Substitutions in a nanobody against a PqqD family chaperone

The target is a lasso peptide biosynthesis PqqD family chaperone from Chloroflexota.

Target sequence: MITLKSSVVYNSQHVVATEVDQDVVILNSQSGKYFGLDEVGARVWELVQTPQRVEDIVETIYNEYDVDKQQCQEDLTLLLEQLQESGLVQVL

Starting nanobody, numbered sequentially rather than by an antibody scheme: EVQLVESGGGLVQAGESLRLSCAASGSSGSYPTMGWYRQPPGKQREGVAAIMALGFKDYAESVKGRFAISKANAKNTVYLQMNSLRPEDTAVYYCKVEDSDDEYWGQGTQVTVSS

Folding the sequences together gives this model.
């Protein structure tokens, strides 16, 4: 379970990512599945290229986008859980 | 009562395109996960594409680079752009939406790709 105090980073051993236009296309080489991120999600992907505490990700996105902070926190937590379930990020 | 209205299916030739749409009505809420599944003849239903939190998208390997999922922000409508269609894409396509407690399925729309 991911919380605001969790630290996350992308799975460098199993993940290959590339930018196409403004989108990020991601392959999990272990599962063979591929994924897409754009806009806010692509920015989150940039942030997790190095270890990040979830609350710091929330603050960064909140400061960069015109969004409600509570909604941002809920959306980002759910996104990170989905990325973890897809094998794209890990919790440290 | 949530109702899913699918459209855009049909008969096409290999290499052509179709665009499926699915609108969720009868609900005041949003659906954090929306997606498409398909059931080929004589096979089990399989996932095709999903759009999730903050536009995070997941695709089956078999449709890589050919299909694109998207949604219309305020309308609870999800789309599947299907390009470079192949006979093996022939299936009944089902829309699915999820909220925190429940999932909802459409009735399905037939896509038939002739060679």
């Amino acid at each position: 379970m991911i919380t605001l105090k969790s630290s996350v980073v992308y799975n460098s051993q199993h993940v290959v990512a590339t930018e196409v236009d403004q989108d990020v296309v991601i392959l999990n080489s272990q599962s063979g599945k591929y994924f897409g991120l754009d806009e806010v999600g692509a920015r989150v992907w940039e942030l997790v290229q190095t270890p990040q505490r979830v609350e710091d990700i929330v603050e960064t996105i909140y400061n960069e986008y015109d969004v409600d902070k509570q909604q941002c926190q809920e959306d980002l937590t759910l996104l990170l859980e989905q990325l973890q379930e897809s094998g794209l990020v890990q919790v440290l | 009562e949530v109702q899913l209205v699918e459209s855009g299916g049909g008969l096409v030739q290999a290499g052509e395109s179709l665009r499926l749409s699915c609108a969720a009505s009868g609900s005041s809420g949003s659906y954090p996960t929306m997606g498409w599944y398909r059931q080929p003849p004589g096979k089990q239903r399989e996932g095709v594409a999903a759009i999730m939190a903050l536009g995070f998208k997941d695709y089956a390997e078999s449709v890589k680079g050919r299909f694109a999922i998207s949604k219309a922000n305020a309308k609870n409508t999800v789309y599947l752009q299907m390009n470079s269609l192949r006979p093996e894409d022939t299936a009944v396509y089902y829309c699915k939406v999820e909220d925190s407690d429940d999932e909802y399925w459409g009735q399905g729309t037939q896509v038939t790709v002739s060679s």

All structures here are computer models, and every effect on binding is predicted from them rather than measured.

The first mutant changes glycine 55 to asparagine on the binder: predicted binding is sharply up against the starting design. Position 55 lies in CDR2, the second complementarity-determining region, and both residues only graze the target's Gly36 and Asp38. Nearby, binder Asp58 gains packing against target Lys33, while binder Leu54 loses contact with target Leu76 and binder Lys57 loses its salt bridge to Asp38. These shifts do not readily explain the gain, although replacing a flexible glycine may steady the loop. The mutant becomes the template, the design on which further substitutions are made.

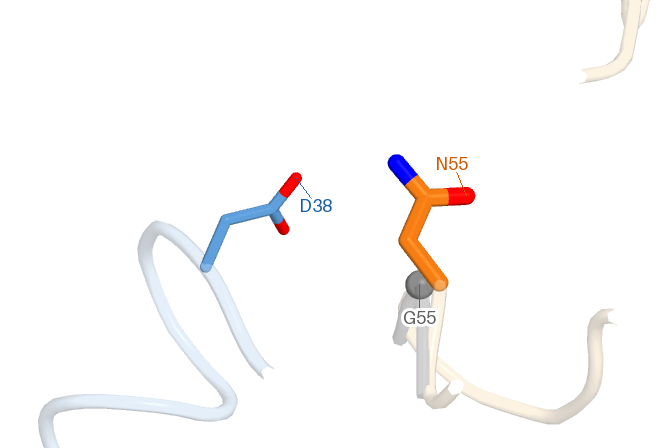
Glycine 55 to asparagine beside target Asp38, with the old residue in gray, the new in orange and the target in blue. The close-ups each come from a single predicted structure, whose polar contacts are dashed; the text counts only contacts that most of the models share.

Changing phenylalanine 56 to tyrosine and tyrosine 59 to glutamine, both in CDR2, is a large predicted loss for binding. Binder Phe56 sits in a mostly hydrophobic pocket formed by the target's Phe35, Leu37, Leu79, Gln82, Leu83, Ser86 and Leu88. Tyrosine keeps most of this packing and hydrogen bonds to Ser86, which may not repay the cost of burying a hydroxyl. Binder Gln59 retains the backbone hydrogen bond to target Tyr34 but no longer packs against it. Either change could be responsible, and neither is kept.

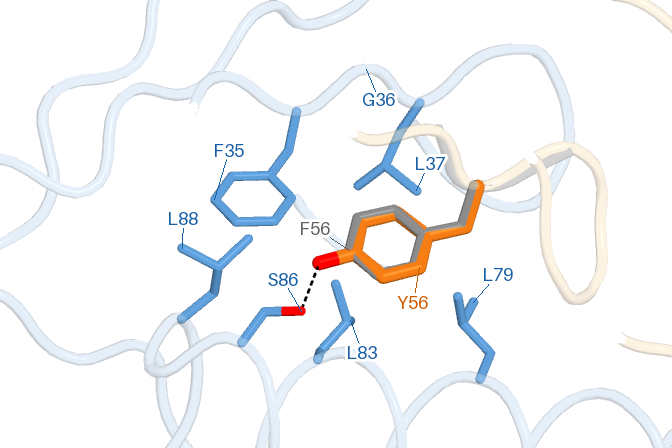
Phenylalanine 56 to tyrosine among target Phe35, Leu37, Leu79, Leu83, Ser86 and Leu88.

Converting alanine 53 to glycine and asparagine 55 to arginine in the binder is expected to lower affinity greatly. In the template, Ala53 of CDR2 rests on the target's helical Leu78 and Leu79, and its backbone hydrogen bonds to target Gln82. The mutant cannot be placed reliably, so its contacts are unknown. Glycine removes a packing methyl group and arginine adds bulk and charge at the interface edge, either of which might unsettle the loop. The template stands.

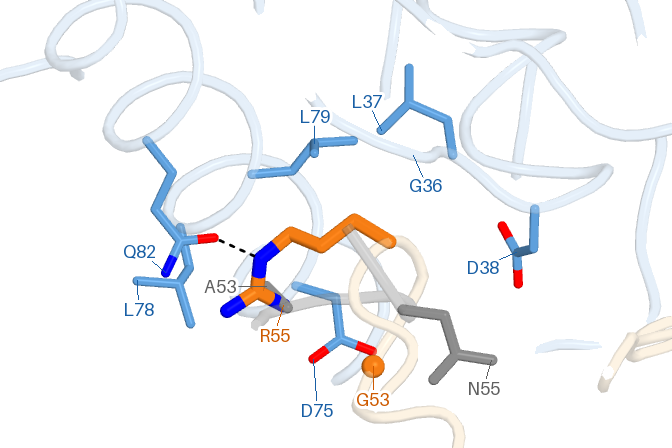
Alanine 53 to glycine and asparagine 55 to arginine near target Asp38, Leu78, Leu79 and Gln82.

With asparagine 55 to aspartate and phenylalanine 56 to tyrosine on the binder, computed binding falls far below the template's. No trustworthy model of the complex emerges. Aspartate would bring a negative charge near target Asp38, and tyrosine would again put a hydroxyl in the pocket, but these are only possible causes. Both substitutions are dropped.

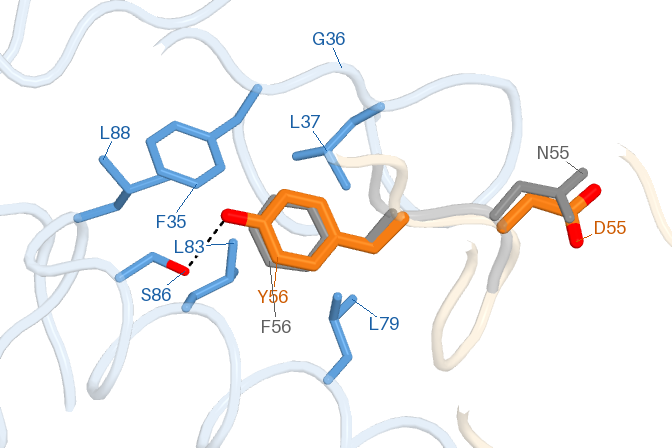
Asparagine 55 to aspartate and phenylalanine 56 to tyrosine, with target Phe35, Gly36, Leu37 and Ser86.

Leucine 54 to tyrosine is a large loss for predicted binding. Binder Leu54, in CDR2, lies against the target's Asp75 and Leu79. With tyrosine there, the nanobody's position on the target is uncertain, so contacts offer no explanation. The template is unchanged.

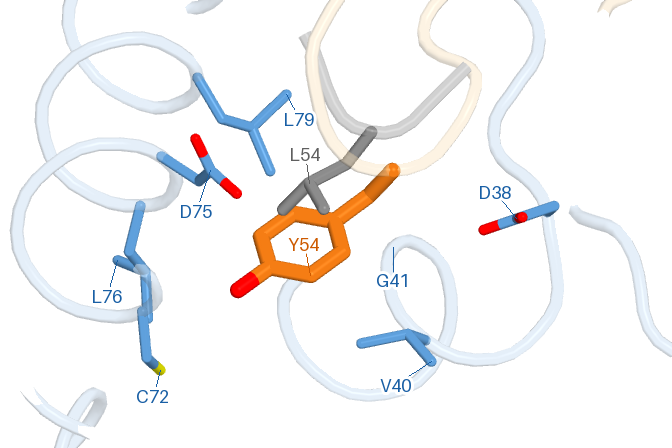
Leucine 54 to tyrosine near target Val40, Asp75, Leu76 and Leu79.

Combining alanine 53 to threonine, leucine 54 to tyrosine and aspartate 58 to glutamate in the binder is expected to raise affinity. Thr53 trades packing on target Leu78 for Asp75, keeps Leu79 and the backbone bond to Gln82, and adds a side-chain hydrogen bond to Gln82. Tyr54 retains leucine's contacts and extends to target Val40 and Leu76. Glu58, like aspartate, packs against target Lys33 and Phe35 and forms a salt bridge with the lysine.

Since Tyr54 alone is strongly unfavorable, its effect evidently depends on its companions. Perhaps Thr53 positions the loop so that the ring fits, but no single substitution can take the credit. All three enter the template.

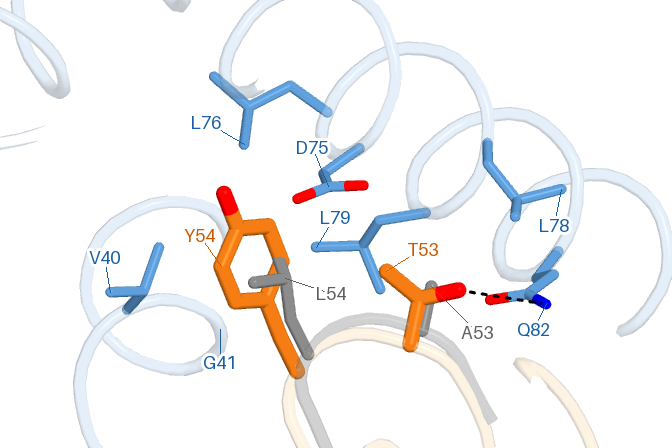
Alanine 53 to threonine and leucine 54 to tyrosine, with target Val40, Asp75, Leu76, Leu79 and Gln82.

Proline 32 to histidine and tyrosine 59 to phenylalanine on the binder bring modelled binding up relative to the template. His32, in CDR1, touches target Leu78 as proline does. Phe59 preserves the backbone hydrogen bond to target Tyr34, which needs no side-chain hydroxyl. The unchanged contacts leave the source of the gain unclear. Both substitutions are carried forward.

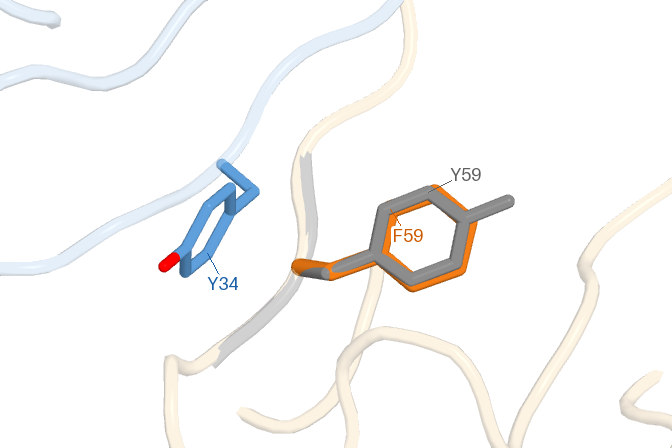
Tyrosine 59 to phenylalanine beside target Tyr34.

Phenylalanine 56 to isoleucine is a heavy loss for computed binding. The template's ring contacts the target's Phe35, Leu37, Leu79, Gln82, Leu83 and Leu88, whereas isoleucine reaches only Leu37 and Leu79. New contacts appear elsewhere: binder His32 and Asn55 hydrogen bond to target Gln82 and Asp38, respectively, and binder Met52 meets target Phe35. They do not compensate, which suggests that filling the pocket matters more, and that a hydrophobic side chain must also have a suitable size and shape. Phe56 stays.

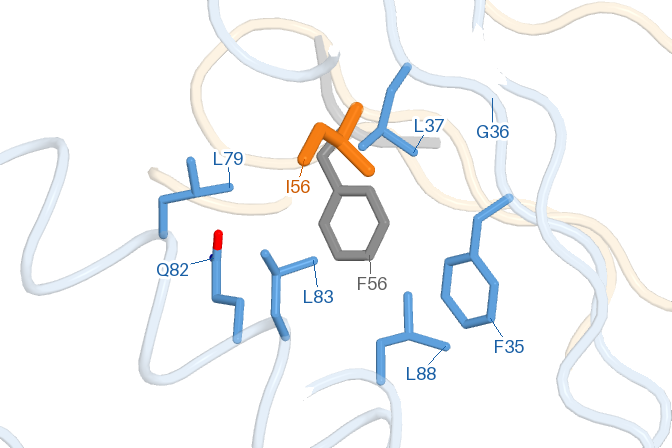
Phenylalanine 56 to isoleucine among target Phe35, Leu37, Leu79, Gln82, Leu83 and Leu88.

Changing tyrosine 54 to isoleucine and phenylalanine 56 to leucine in the binder is expected to lower affinity. Ile54 touches the same target residues as tyrosine, and Leu56 keeps the pocket contacts except for target Leu88. The smaller side chains probably fill their sites less completely, though their effects cannot be separated. Neither is retained.

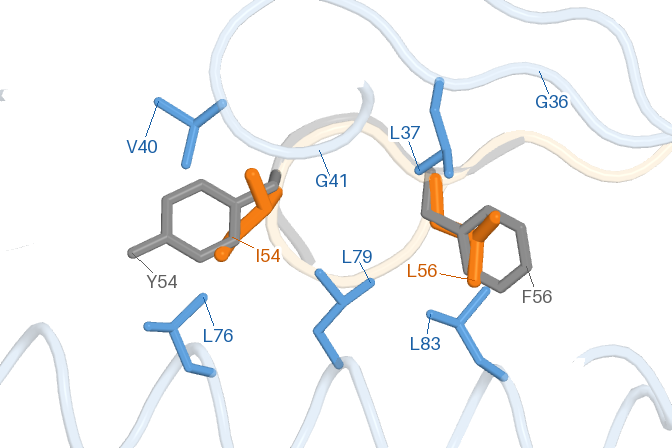
Tyrosine 54 to isoleucine and phenylalanine 56 to leucine, with target Leu37, Val40, Leu76, Leu79 and Leu83.

With threonine 53 to isoleucine and phenylalanine 56 to leucine on the binder, predicted binding is down against the template. Ile53 gains contact with target Leu78 but, lacking a hydroxyl, loses the side-chain hydrogen bond to Gln82. Leu56 falls short of target Gln82 and Leu88. The added hydrophobic contact apparently does not offset these losses, and the mutant is set aside.

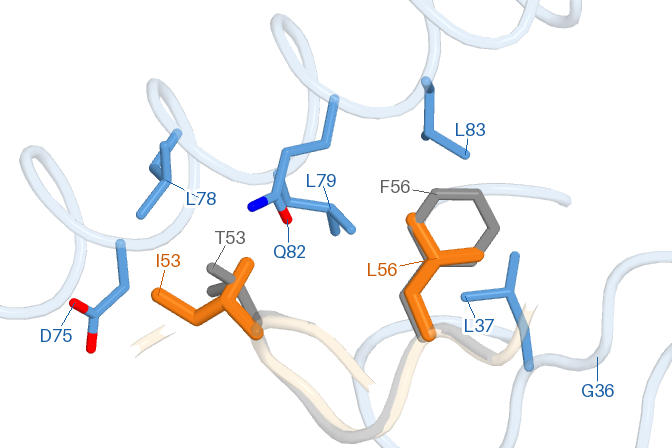
Threonine 53 to isoleucine and phenylalanine 56 to leucine, with target Leu37, Leu78, Leu79 and Gln82.

Threonine 53 to tyrosine is a predicted loss for binding. Tyrosine lies against the target's Leu78, Leu79 and Gln82 and keeps the backbone hydrogen bond, but gives up the Asp75 contact and the side-chain bond to Gln82. Binder His32 also loses touch with Leu78. A compact residue with its hydroxyl near the backbone seems to suit this site better, and Thr53 remains.

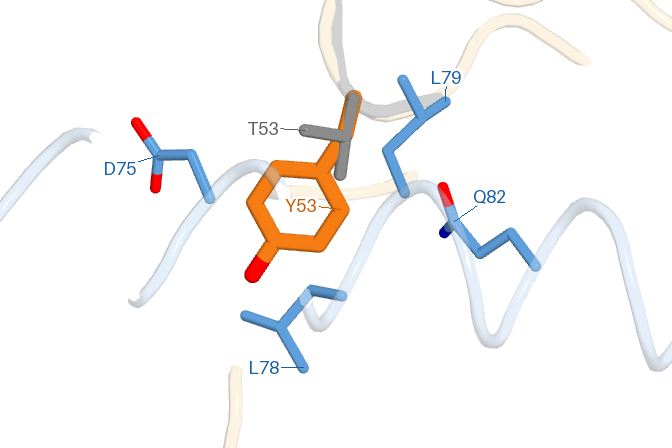
Threonine 53 to tyrosine beside target Asp75, Leu78, Leu79 and Gln82.

Methionine 52 to lysine in the binder is expected to leave affinity essentially intact. Both side chains at this CDR2 position pack against target Gln82, so lysine's long hydrocarbon stem can probably stand in for methionine. With no clear advantage to the change, the template keeps Met52.

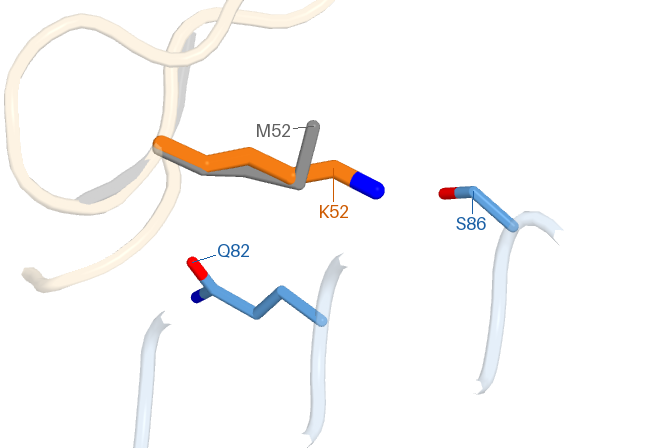
Methionine 52 to lysine near target Gln82 and Ser86.

Tyrosine 54 to leucine, phenylalanine 56 to methionine and glutamate 58 to aspartate on the binder take computed binding far below that of the template. Leu54 loses target Val40 and Leu76, and Met56 loses target Leu88. Asp58 keeps glutamate's contacts, while binder Thr53 picks up target Leu78. Thinner hydrophobic packing at positions 54 and 56 is a plausible cause, although the individual effects are unresolved. None of the substitutions is adopted.

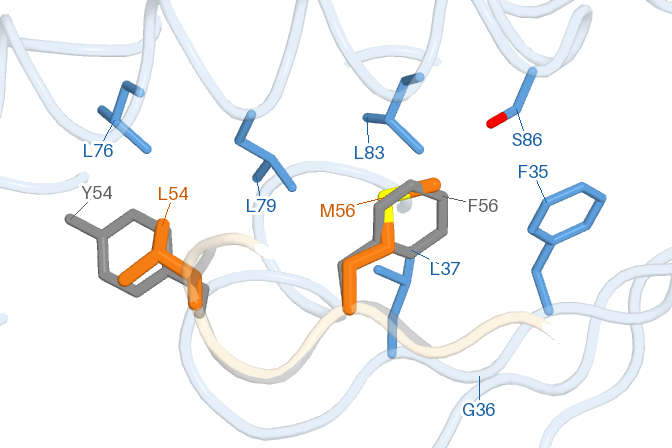
Tyrosine 54 to leucine and phenylalanine 56 to methionine, with target Phe35, Leu37, Leu76, Leu79 and Leu83.

Lysine 57 to arginine, in CDR2, is predicted to be roughly binding-neutral. Arginine preserves the backbone hydrogen bond to target Gly36 and adds a salt bridge to Asp38, in a target loop. Such a pair may yield little because both charges already interact well with water. Lys57 is retained.

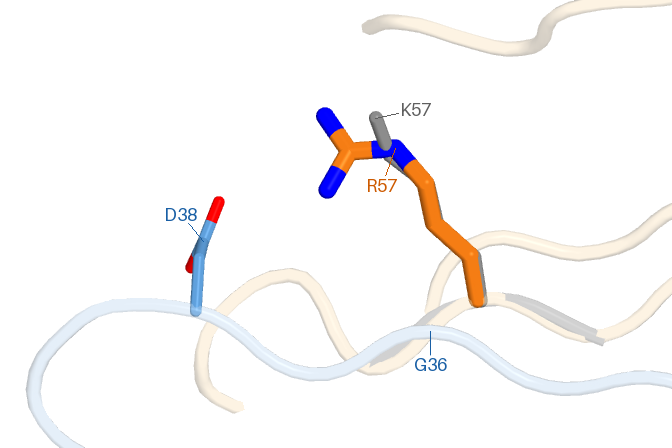
Lysine 57 to arginine beside target Gly36 and Asp38.

Changing phenylalanine 56 to aspartate, glutamate 58 to tyrosine and phenylalanine 59 to leucine in the binder is expected to lower affinity severely. The mutant has no dependable bound arrangement, so any explanation rests on the template. Asp56 would place a charge in the hydrophobic pocket, and Tyr58 could not form the salt bridge to target Lys33, though Leu59 could in principle keep its backbone bond. The template stands.

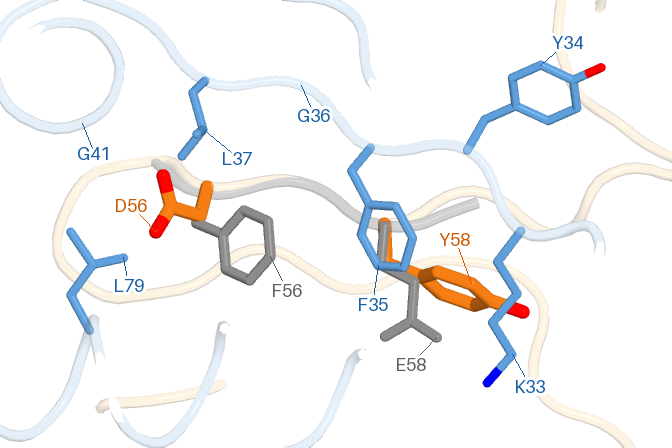
Phenylalanine 56 to aspartate and glutamate 58 to tyrosine, laid onto the template's pose, with target Lys33, Phe35, Leu37 and Leu79.

With threonine 53 to isoleucine, phenylalanine 56 to leucine and glutamate 58 to aspartate on the binder, predicted binding is steeply down, and the template is kept. Ile53 again gains target Leu78 and loses the side-chain bond to Gln82, while Leu56 misses target Leu88. Asp58 holds the salt bridge to target Lys33 but no longer packs against it. The first two substitutions cost less without the third, suggesting that glutamate's extra length helps in this setting.

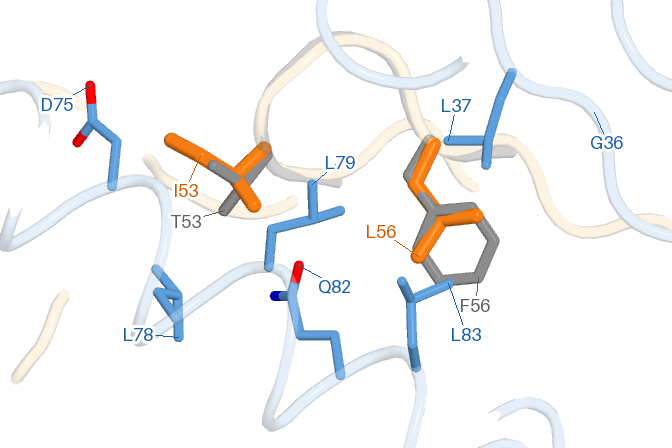
Threonine 53 to isoleucine and phenylalanine 56 to leucine among target Leu37, Asp75, Leu78, Gln82 and Leu83.

The best design overall is the template carrying His32, Thr53, Tyr54, Asn55, Glu58 and Phe59. Its interface is modelled with confidence, and it is predicted to bind far better than the starting nanobody.

Final sequence: EVQLVESGGGLVQAGESLRLSCAASGSSGSYHTMGWYRQPPGKQREGVAAIMTYNFKEFAESVKGRFAISKANAKNTVYLQMNSLRPEDTAVYYCKVEDSDDEYWGQGTQVTVSS

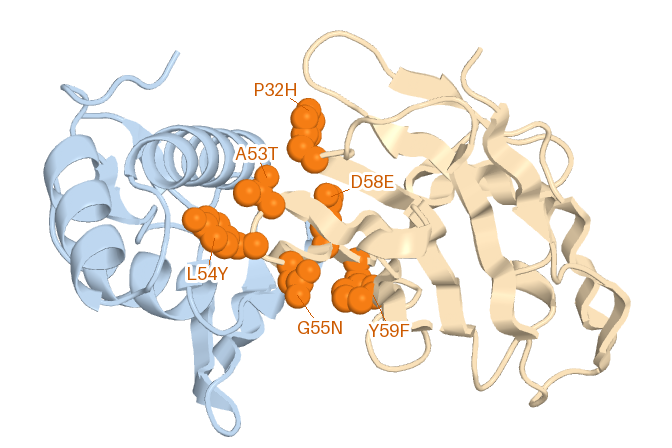
The whole final complex, with the target in pale blue, the binder in pale orange and side chains that differ from the start as orange spheres.

Against this target, the predictions favor a CDR2 that fills the hydrophobic pocket between strand and helix while pairing with the strand's edge. Binder Phe56 appears to be the anchor, since every mutant replacing it fares worse, although only isoleucine is tested alone. On the helical side, the favored combination is a small hydrogen-bonding Thr53 facing target Gln82 and a large Tyr54 reaching target Val40 and Leu76, introduced together with Glu58, whose acidic side chain meets target Lys33. Asparagine is strongly preferred to glycine at position 55, despite making little contact.

Binder positions 57 and 59 hold the target's Gly36 and Tyr34 through the backbone, accepting lysine or arginine at 57 and tyrosine or phenylalanine at 59. Position 52 tolerates methionine or lysine. At the margins, binder His32 covers target Leu78, and the framework's Glu61 and Lys64 lie against target Tyr34. The predictions argue against smaller or more polar residues at 56, a bulky ring at 53 and Tyr54 without its companion substitutions, and they give no reason to assume that an added hydrogen bond or salt bridge will make up for lost packing.